An arginine, with its long, positively charged side chain, sits on a helix of the target, a Panacea domain-containing protein from Megamonas funiformis. It shares the binding site with a lysine, several hydrophobic helix residues and a nearby loop.

The target sequence is: MKYSALDIVHYIITYSCEMNMRITNLRLQKLLYFIQQEYLKDYGKPLFFDDICAWKYGPVVPNVYYIYSGYGGLPILNKYESNLPNEIKKIY

The starting binder is this nanobody: QVQLQESGGGLVQAGGSLRLSCAASGHTSSISDMGWFRQAPGKEREFVGAILLILGFTSYADSVKDRFTISRDNAKNTVYLEMNNLKPEDTAVYYCAASNDLILGGTGPEDYAYWGQGTQVTVSS

Co-folded model of the target and the binder:
């Protein structure tokens, strides 16, 4: 496993800004779960090493959740320099 | 608050190809997923395929897998349905749909909040 969930998150947030799309913490957690499941189906191994935990409102990567908790339900506005990981490119 | 406009429908011979377009306008920044549905006369509206806009993940109904491809043009707020090796049973009105909630390849019409007016595709034998 090469990536942390936060590495994937930096790409997602960077891409959402490029695409002028709104990404909240909750949407981010849904996307992380989806990406990991699709990668496991296609490649037989996880894309990122962080655990996904079952919380009241769905699957969550706790480390990522807490980093963005200050936004509450609002769109994340952090800015990063990030490129699409090659492993995600192989999926799509 | 989101308007969808399909285009590219028409008459095509079996074995042929056609590309449908769906242009989105209005509050497009809230759209997370887009999908294609079709409805033949006397039948229920049928899922064709969908795309998760943020990552480009696509999914397809088994009946069209390997023949149809969904793509997106980021600069134009447009998704496409490329239909190859068309068959008479592909004849239908094709609808573009969009959701402002993540549905991650959802196949039910009820998952989609916005709909286009549809474009007719007719495949002759």
């Amino acid at each position: 496993m090469k990536y942390s969930a936060l590495d994937i998150v930096h790409y997602i947030i960077t891409y959402s800004c490029e695409m002028n799309m709104r990404i909240t913490n909750l949407r981010l957690q849904k996307l992380l779960y989806f990406i990991q499941q699709e990668y496991l189906k296609d490649y037989g191994k996880p894309l990122f090493f962080d655990d996904i935990c079952a919380w009241k409102y769905g699957p969550v990567v706790p480390n990522v959740y807490y980093i963005y908790s200050g936004y509450g339900g609002l769109p994340i506005l952090n800015k990063y320099e990030s490129n699409l990981p090659n492993e995600i490119k192989k999926i799509y | 608050q989101v308007q969808l406009q399909e285009s590219g429908g028409g008459l095509v011979q079996a074995g042929g190809s056609l590309r449908l377009s769906c242009a989105a306008s209005g509050h497009t920044s809230s759209i997370s997923d887009m999908g294609w549905f079709r409805q033949a006369p006397g039948k229920e509206r049928e899922f064709v395929g969908a795309i998760l806009l943020i990552l480009g993940f696509t999914s397809y109904a088994d009946s069209v897998k390997d023949r149809f491809t969904i793509s997106r043009d980021n600069a134009k707020n447009t998704v496409y349905l490329e239909m190859n090796n068309l068959k008479p049973e592909d004849t239908a009105v094709y609808y573009c749909a969009a959701s402002n909630d993540l549905i991650l390849g959802g196949t039910g019409p009820e998952d989609y909040a916005y709909w286009g007016q549809g474009t007719q595709v007719t495949v002759s034998s």

Every structure and binding outcome here is a computational estimate, and none has been measured. Numbering runs sequentially along each chain and follows no antibody scheme.

At the start, the binder's CDR2 loop lays Leu52, Ile54, Leu55 and Phe57 across a surface that includes target Tyr15, Met21, Leu31, Phe34 and Ile35. CDR3 reaches the arginine, Arg27, along with target Lys30, Leu31 and Phe34, while CDR1 meets the target loop at Asn20 and Arg22. Each round makes one mutation in the baseline, the best design so far.

The first round's mutation, Asn100Asp in CDR3, is worth a look because it improves predicted binding. Old and new residues both hydrogen-bond through their backbone to target Arg27, and elsewhere binder Ser29 and Asn74 gain contact with target Arg22 and Met21, respectively. A negative charge near the arginine may help, although the aspartate forms no salt bridge. Asp100 joins the baseline.

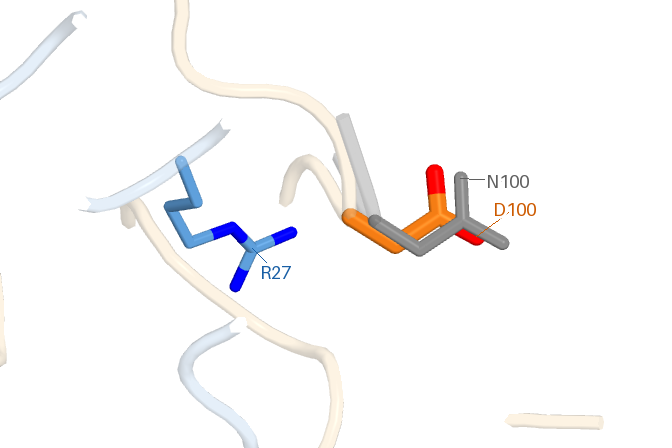
Asn100Asp beside target Arg27, with the old side chain in gray, the new one in orange and the target in blue. Dashes in these pictures mark polar contacts in a single prediction; the text goes by what most predictions agree on, which may be fewer bonds.

With Ser29Arg in CDR1, predicted binding trails the baseline by a wide margin. The serine rests against target Asn20 and Arg22 and hydrogen-bonds to the latter, including backbone to backbone. The variant cannot be placed reliably on the target. Plausibly, a long cation is a poor fit so close to another arginine.

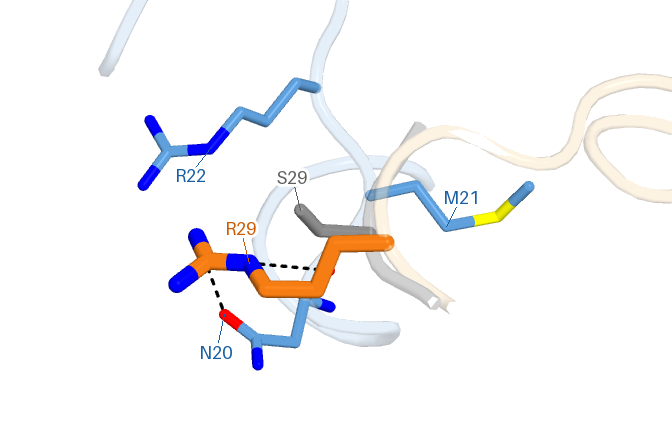
Ser29Arg with target Asn20, Met21 and Arg22.

For Phe57Tyr in CDR2, expected affinity is reduced. The ring keeps its contacts with target Phe34 and Tyr92, and now also touches and hydrogen-bonds to Glu38. A new hydrogen bond need not be a net gain, since polar groups must give up water to form it, and that cost may apply here.

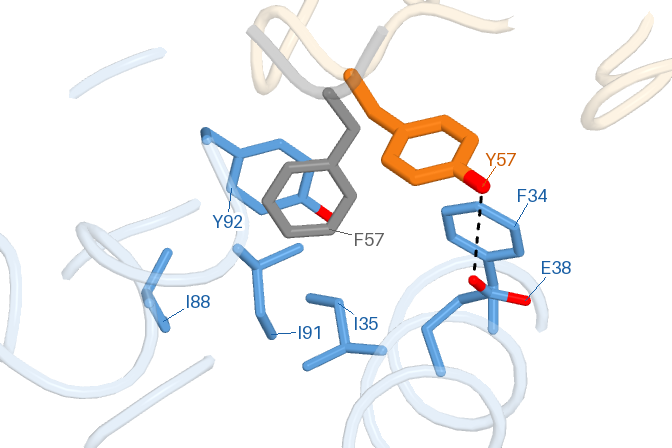
Phe57Tyr among target Phe34, Glu38, Ile91 and Tyr92.

Gly108Ser in CDR3 deserves attention because it impairs modelled binding. Neither residue has a steady contact with the target, though binder Asn74 loses its contact with target Met21. Glycine may allow a loop shape that serine disfavors, but the contacts do not establish a cause.

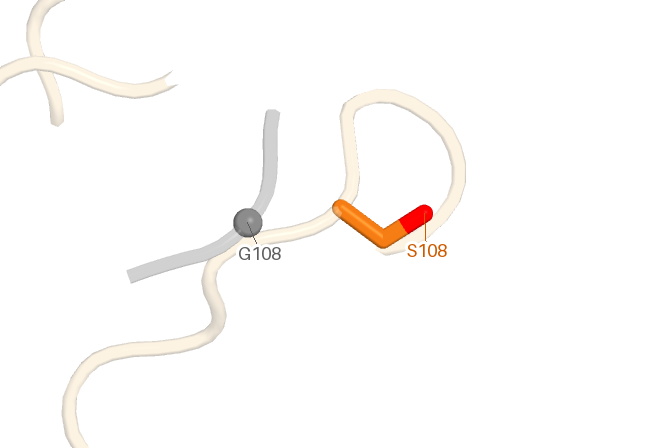
Gly108Ser, with no target residue near enough to draw.

The next round brings Ser32Gly in CDR1, and predicted binding surpasses the baseline. Either residue only grazes target Arg27, so the changes lie elsewhere. Binder Asp101 gains a salt bridge to Arg27, and binder Leu55 settles against target Leu31 and Phe34, while binder Leu52 leaves Leu31. Removing the side chain may let the neighboring loops seat better. Gly32 is carried forward with Asp100.

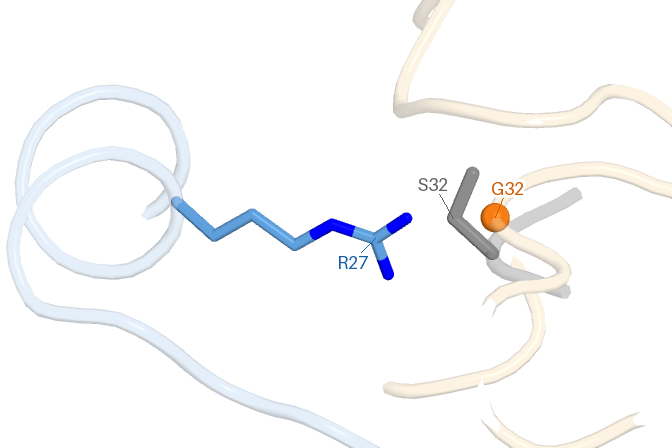
Ser32Gly near target Arg27.

For Leu55Ile in CDR2, computed affinity is essentially unaltered. Isoleucine keeps target Leu31, Phe34 and Ile35 and adds Tyr92, but binder Ile54 loses target Tyr15 and Ser16. This hydrophobic patch seems to accept either isomer, with gain and loss perhaps cancelling. Leu55 stays.

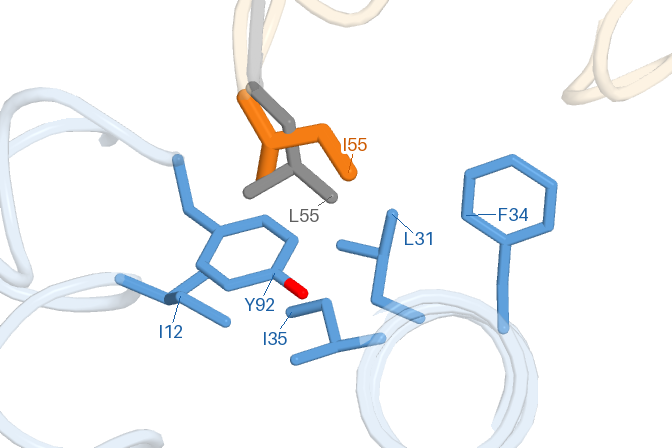
Leu55Ile facing target Leu31, Phe34, Ile35 and Tyr92.

Ile54Leu, next door, is instructive because it weakens predicted binding. Isoleucine spans target Tyr15, Ser16, Met21 and Leu31, whereas leucine trades Leu31 for Met19. Binder Leu55 also loses target Leu31 and Phe34, and the hydrogen bond to target Tyr15 passes from binder Asn74 to Arg72. Merely moving a branch point appears to loosen the packing around Leu31.

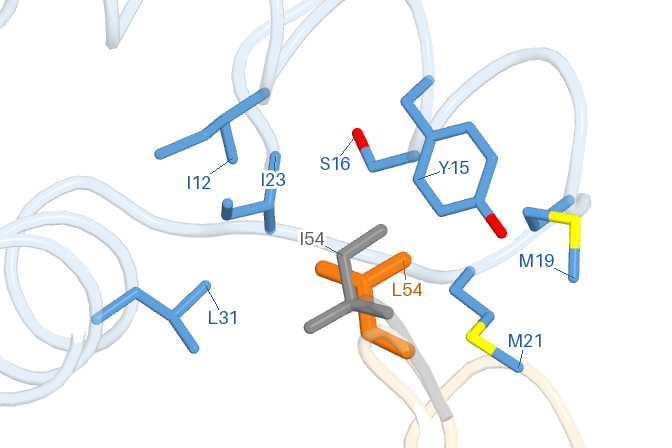
Ile54Leu with target Tyr15, Ser16, Met19, Met21 and Leu31.

Modelled binding by the Phe57Pro variant falls far behind the baseline. The phenylalanine, at this stage lying against target Phe34 and Glu38, gives way to a residue with no lasting contact. Binder Leu55 shifts from target Leu31 and Phe34 to Tyr11 and Tyr15, and binder Ile54 loses target Ser16. Proline's constrained backbone probably distorts CDR2.

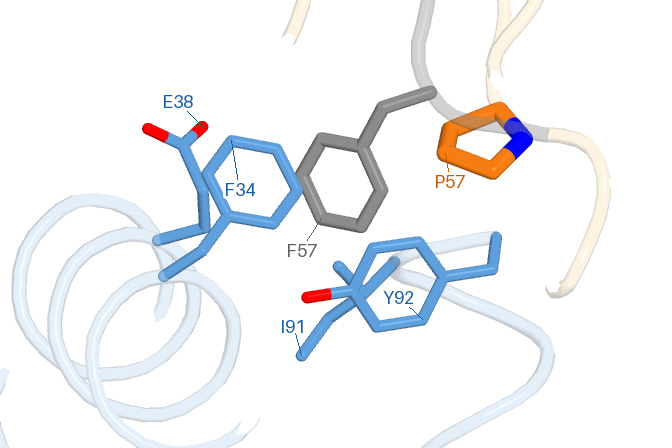
Phe57Pro opposite target Phe34, Glu38, Ile91 and Tyr92.

For Leu52Ala in CDR2, expected affinity is compromised. Leucine reaches target Phe34, and alanine does not. Binder Leu55 makes the same shift as in the previous round, and binder Phe57 loses target Glu38. The leucine may both cover the target's aromatic ring and brace its own loop.

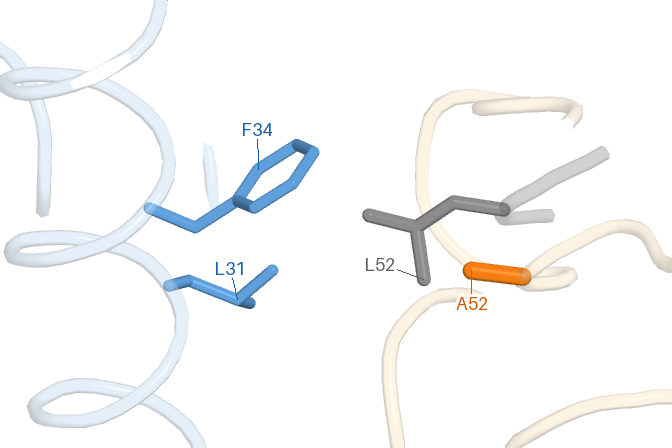
Leu52Ala beside target Leu31 and Phe34.

Thr28Ile in CDR1 merits a look because it sharply impairs predicted binding. Neither side chain holds a contact with the target, yet binder Leu55, Asn74 and Leu102 lose target Phe34, Met21 and Lys30, respectively. The contacts do not explain how the effect spreads so far.

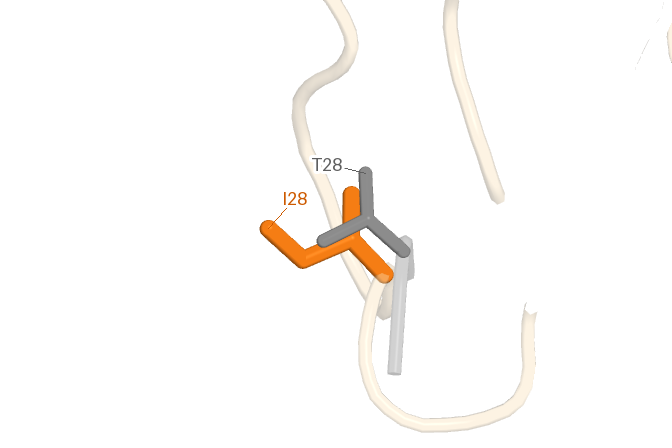
Thr28Ile, with no target residue within drawing range.

With the reversion Asp100Asn, computed binding resembles the baseline. The backbone hydrogen bond to target Arg27 persists, as expected of a bond that does not use the side chain. The aspartate's earlier advantage is not evident now, perhaps because binder Asp101 already pairs with that arginine. Asp100 is retained.

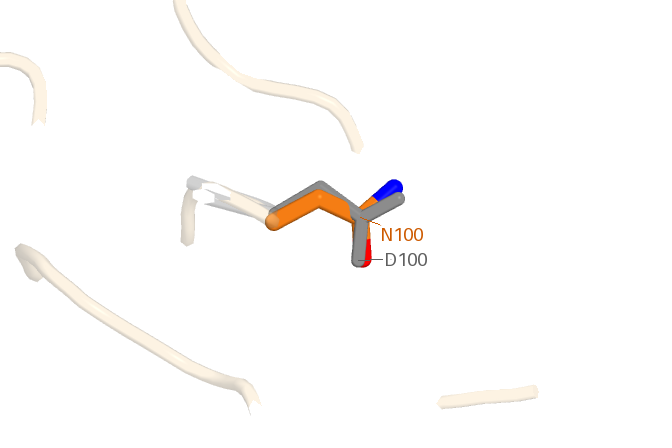
Asp100Asn, shown without any target residue.

For Ile54Phe, predicted affinity is lower. The ring keeps target Met21 and Leu31 but leaves Tyr15 and Ser16 for Arg22, Ile23 and Arg27. Binder Leu52 and Arg72 gain contacts, but Phe57 loses target Glu38, and framework Asn74 loses both target Met21 and its hydrogen bond to Tyr15. The ring seems too bulky for the space isoleucine fills.

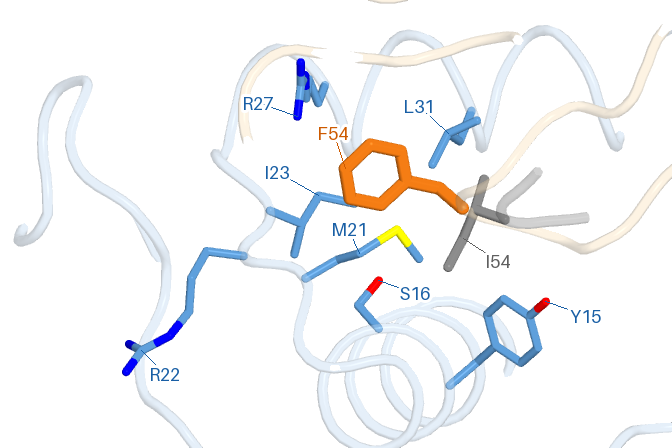
Ile54Phe among target Tyr15, Met21, Arg22, Ile23, Arg27 and Leu31.

Ile54Gln is worth examining because it hardly moves modelled binding. Glutamine still lies against target Met21 and Leu31, and it hydrogen-bonds to Ser16, Arg27 and the backbone of Arg22. Meanwhile binder Asp100 loses its bond to Arg27, and Asp101 loses a salt bridge to target Lys30. The pocket's polar rim apparently accommodates an amide, at some cost to CDR3. Ile54 remains.

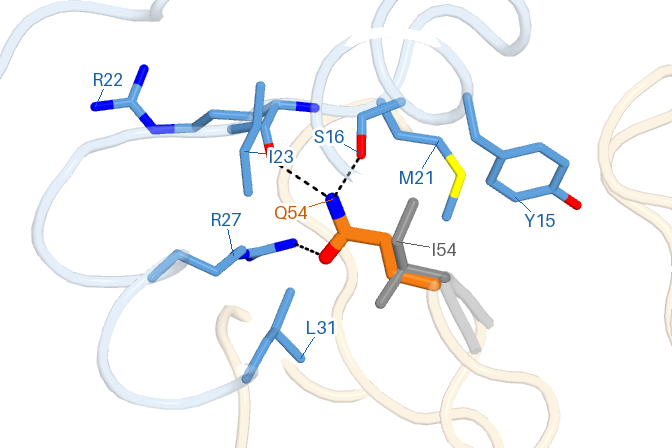
Ile54Gln with target Ser16, Met21, Arg22, Arg27 and Leu31.

Predicted binding by the Ile31Tyr variant, altered in CDR1, lags far behind the baseline. Isoleucine only brushes target Arg27, and with tyrosine no trustworthy arrangement of the complex emerges. The larger ring might disturb the loop's own packing, but the contacts cannot say.

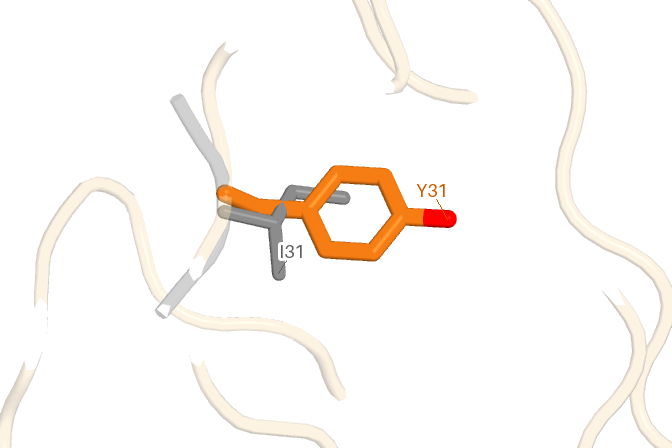
Ile31Tyr, with no target residue close enough to appear.

For Leu102Trp in CDR3, expected affinity is severely compromised. Leucine nestles against target Arg27, Lys30 and Leu31, a reminder that arginine and lysine have nonpolar stems beneath their charged tips. Tryptophan keeps only Arg27, and binder Leu55 loses target Phe34. The broad indole probably cannot fit the same space.

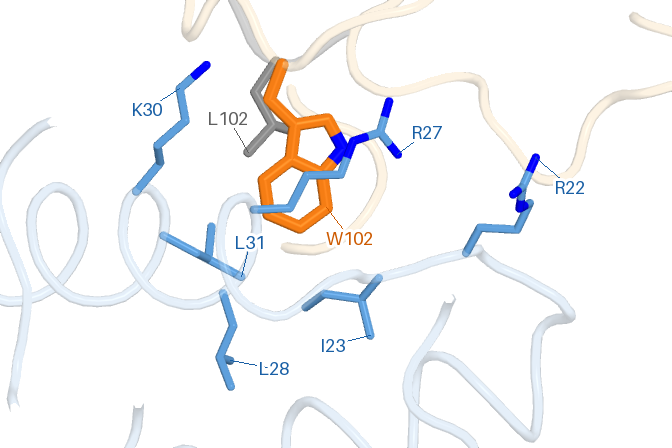
Leu102Trp near target Arg27, Lys30 and Leu31.

Leu102Gly, at the same position, deserves a look because it greatly weakens predicted binding. The side chain that met target Arg27, Lys30 and Leu31 is gone, and the variant has no dependable placement. Taken with tryptophan, this suggests a need for a medium-sized hydrophobic residue.

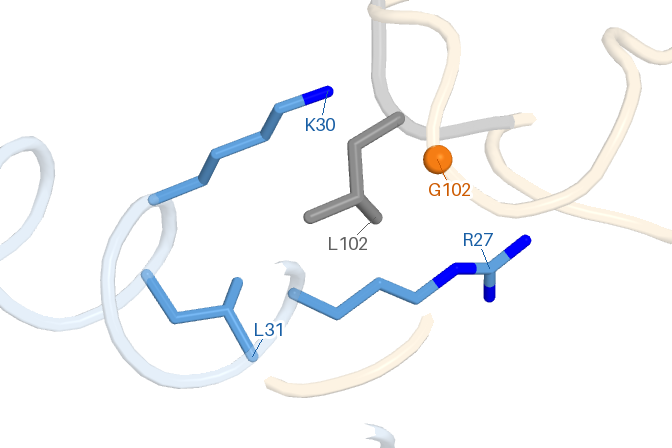
Leu102Gly laid onto the earlier design's pose, with target Arg27, Lys30 and Leu31.

With Phe57Ala, computed binding exceeds that of the baseline. Alanine still touches target Phe34 but no longer meets Glu38. Withdrawing a bulky ring from beside that carboxylate may be favorable, which would also fit tyrosine's result, and alanine does so without proline's backbone constraint. Ala57 enters the baseline.

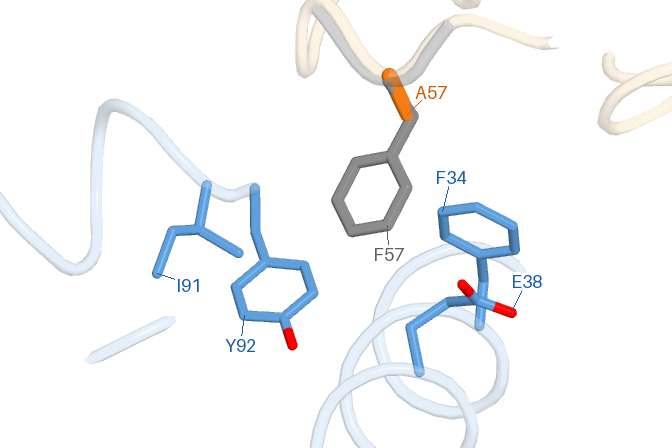
Phe57Ala facing target Phe34, Glu38, Ile91 and Tyr92.

For Ile54Phe, now made alongside Ala57, predicted affinity drops steeply. The ring again abandons target Tyr15 and Ser16, lying on Met21, Ile23, Arg27 and Leu31, and binder Asn74 again loses Tyr15 and Met21. This time binder Ser29 also loses its backbone hydrogen bond to target Arg22, which may explain the larger penalty.

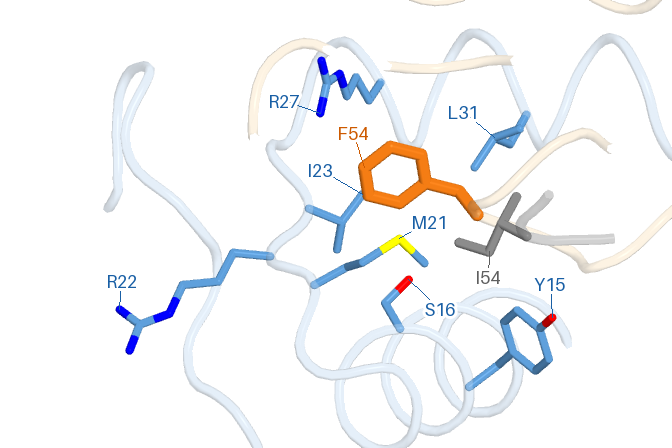
Ile54Phe with target Tyr15, Ser16, Met21, Ile23, Arg27 and Leu31.

The best design overall carries Ser32Gly, Phe57Ala and Asn100Asp. Its interface is modelled with confidence, and its predicted binding is far better than the starting nanobody's.

Its sequence is: QVQLQESGGGLVQAGGSLRLSCAASGHTSSIGDMGWFRQAPGKEREFVGAILLILGATSYADSVKDRFTISRDNAKNTVYLEMNNLKPEDTAVYYCAASDDLILGGTGPEDYAYWGQGTQVTVSS

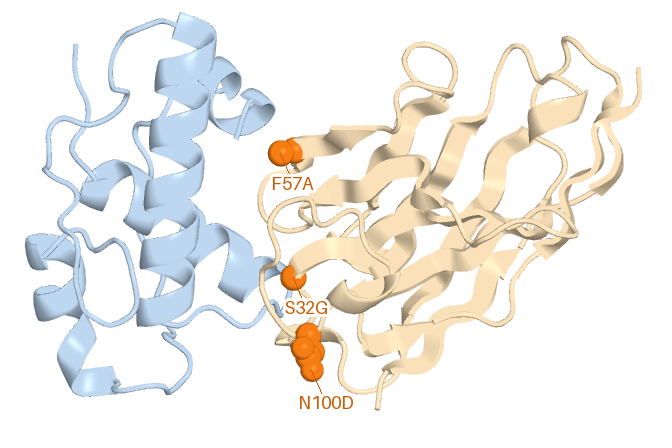
The final complex, with the target in pale blue, the binder in pale orange and the mutations Ser32Gly, Phe57Ala and Asn100Asp as orange spheres.

Against this target, the predictions favor medium-sized aliphatic side chains over the hydrophobic surface. Binder Ile54 spans target Tyr15, Ser16, Met21 and Leu31, binder Leu52, Leu55 and Leu104 gather around target Phe34, and binder Leu102 fits against target Arg27, Lys30 and Leu31. In the binder, isoleucine at 55 and glutamine at 54 are tolerated, while small residues are favored at 32 (glycine) and 57 (alanine).

Around that core, the favored design keeps polar anchors. Binder Asp101 pairs with target Arg27 and Lys30, binder Ser29 bonds to the backbone of target Arg22, and binder Asn74 bonds to target Tyr15. Once Gly32 is present, aspartate and asparagine serve about equally at binder position 100.

The predictions argue against the aromatic replacements tried at binder positions 31, 54, 57 and 102, as well as leucine at 54, arginine at 29, proline at 57 and trimming Leu52 or Leu102. They also favor keeping binder Thr28 and Gly108, even though neither steadily touches the target.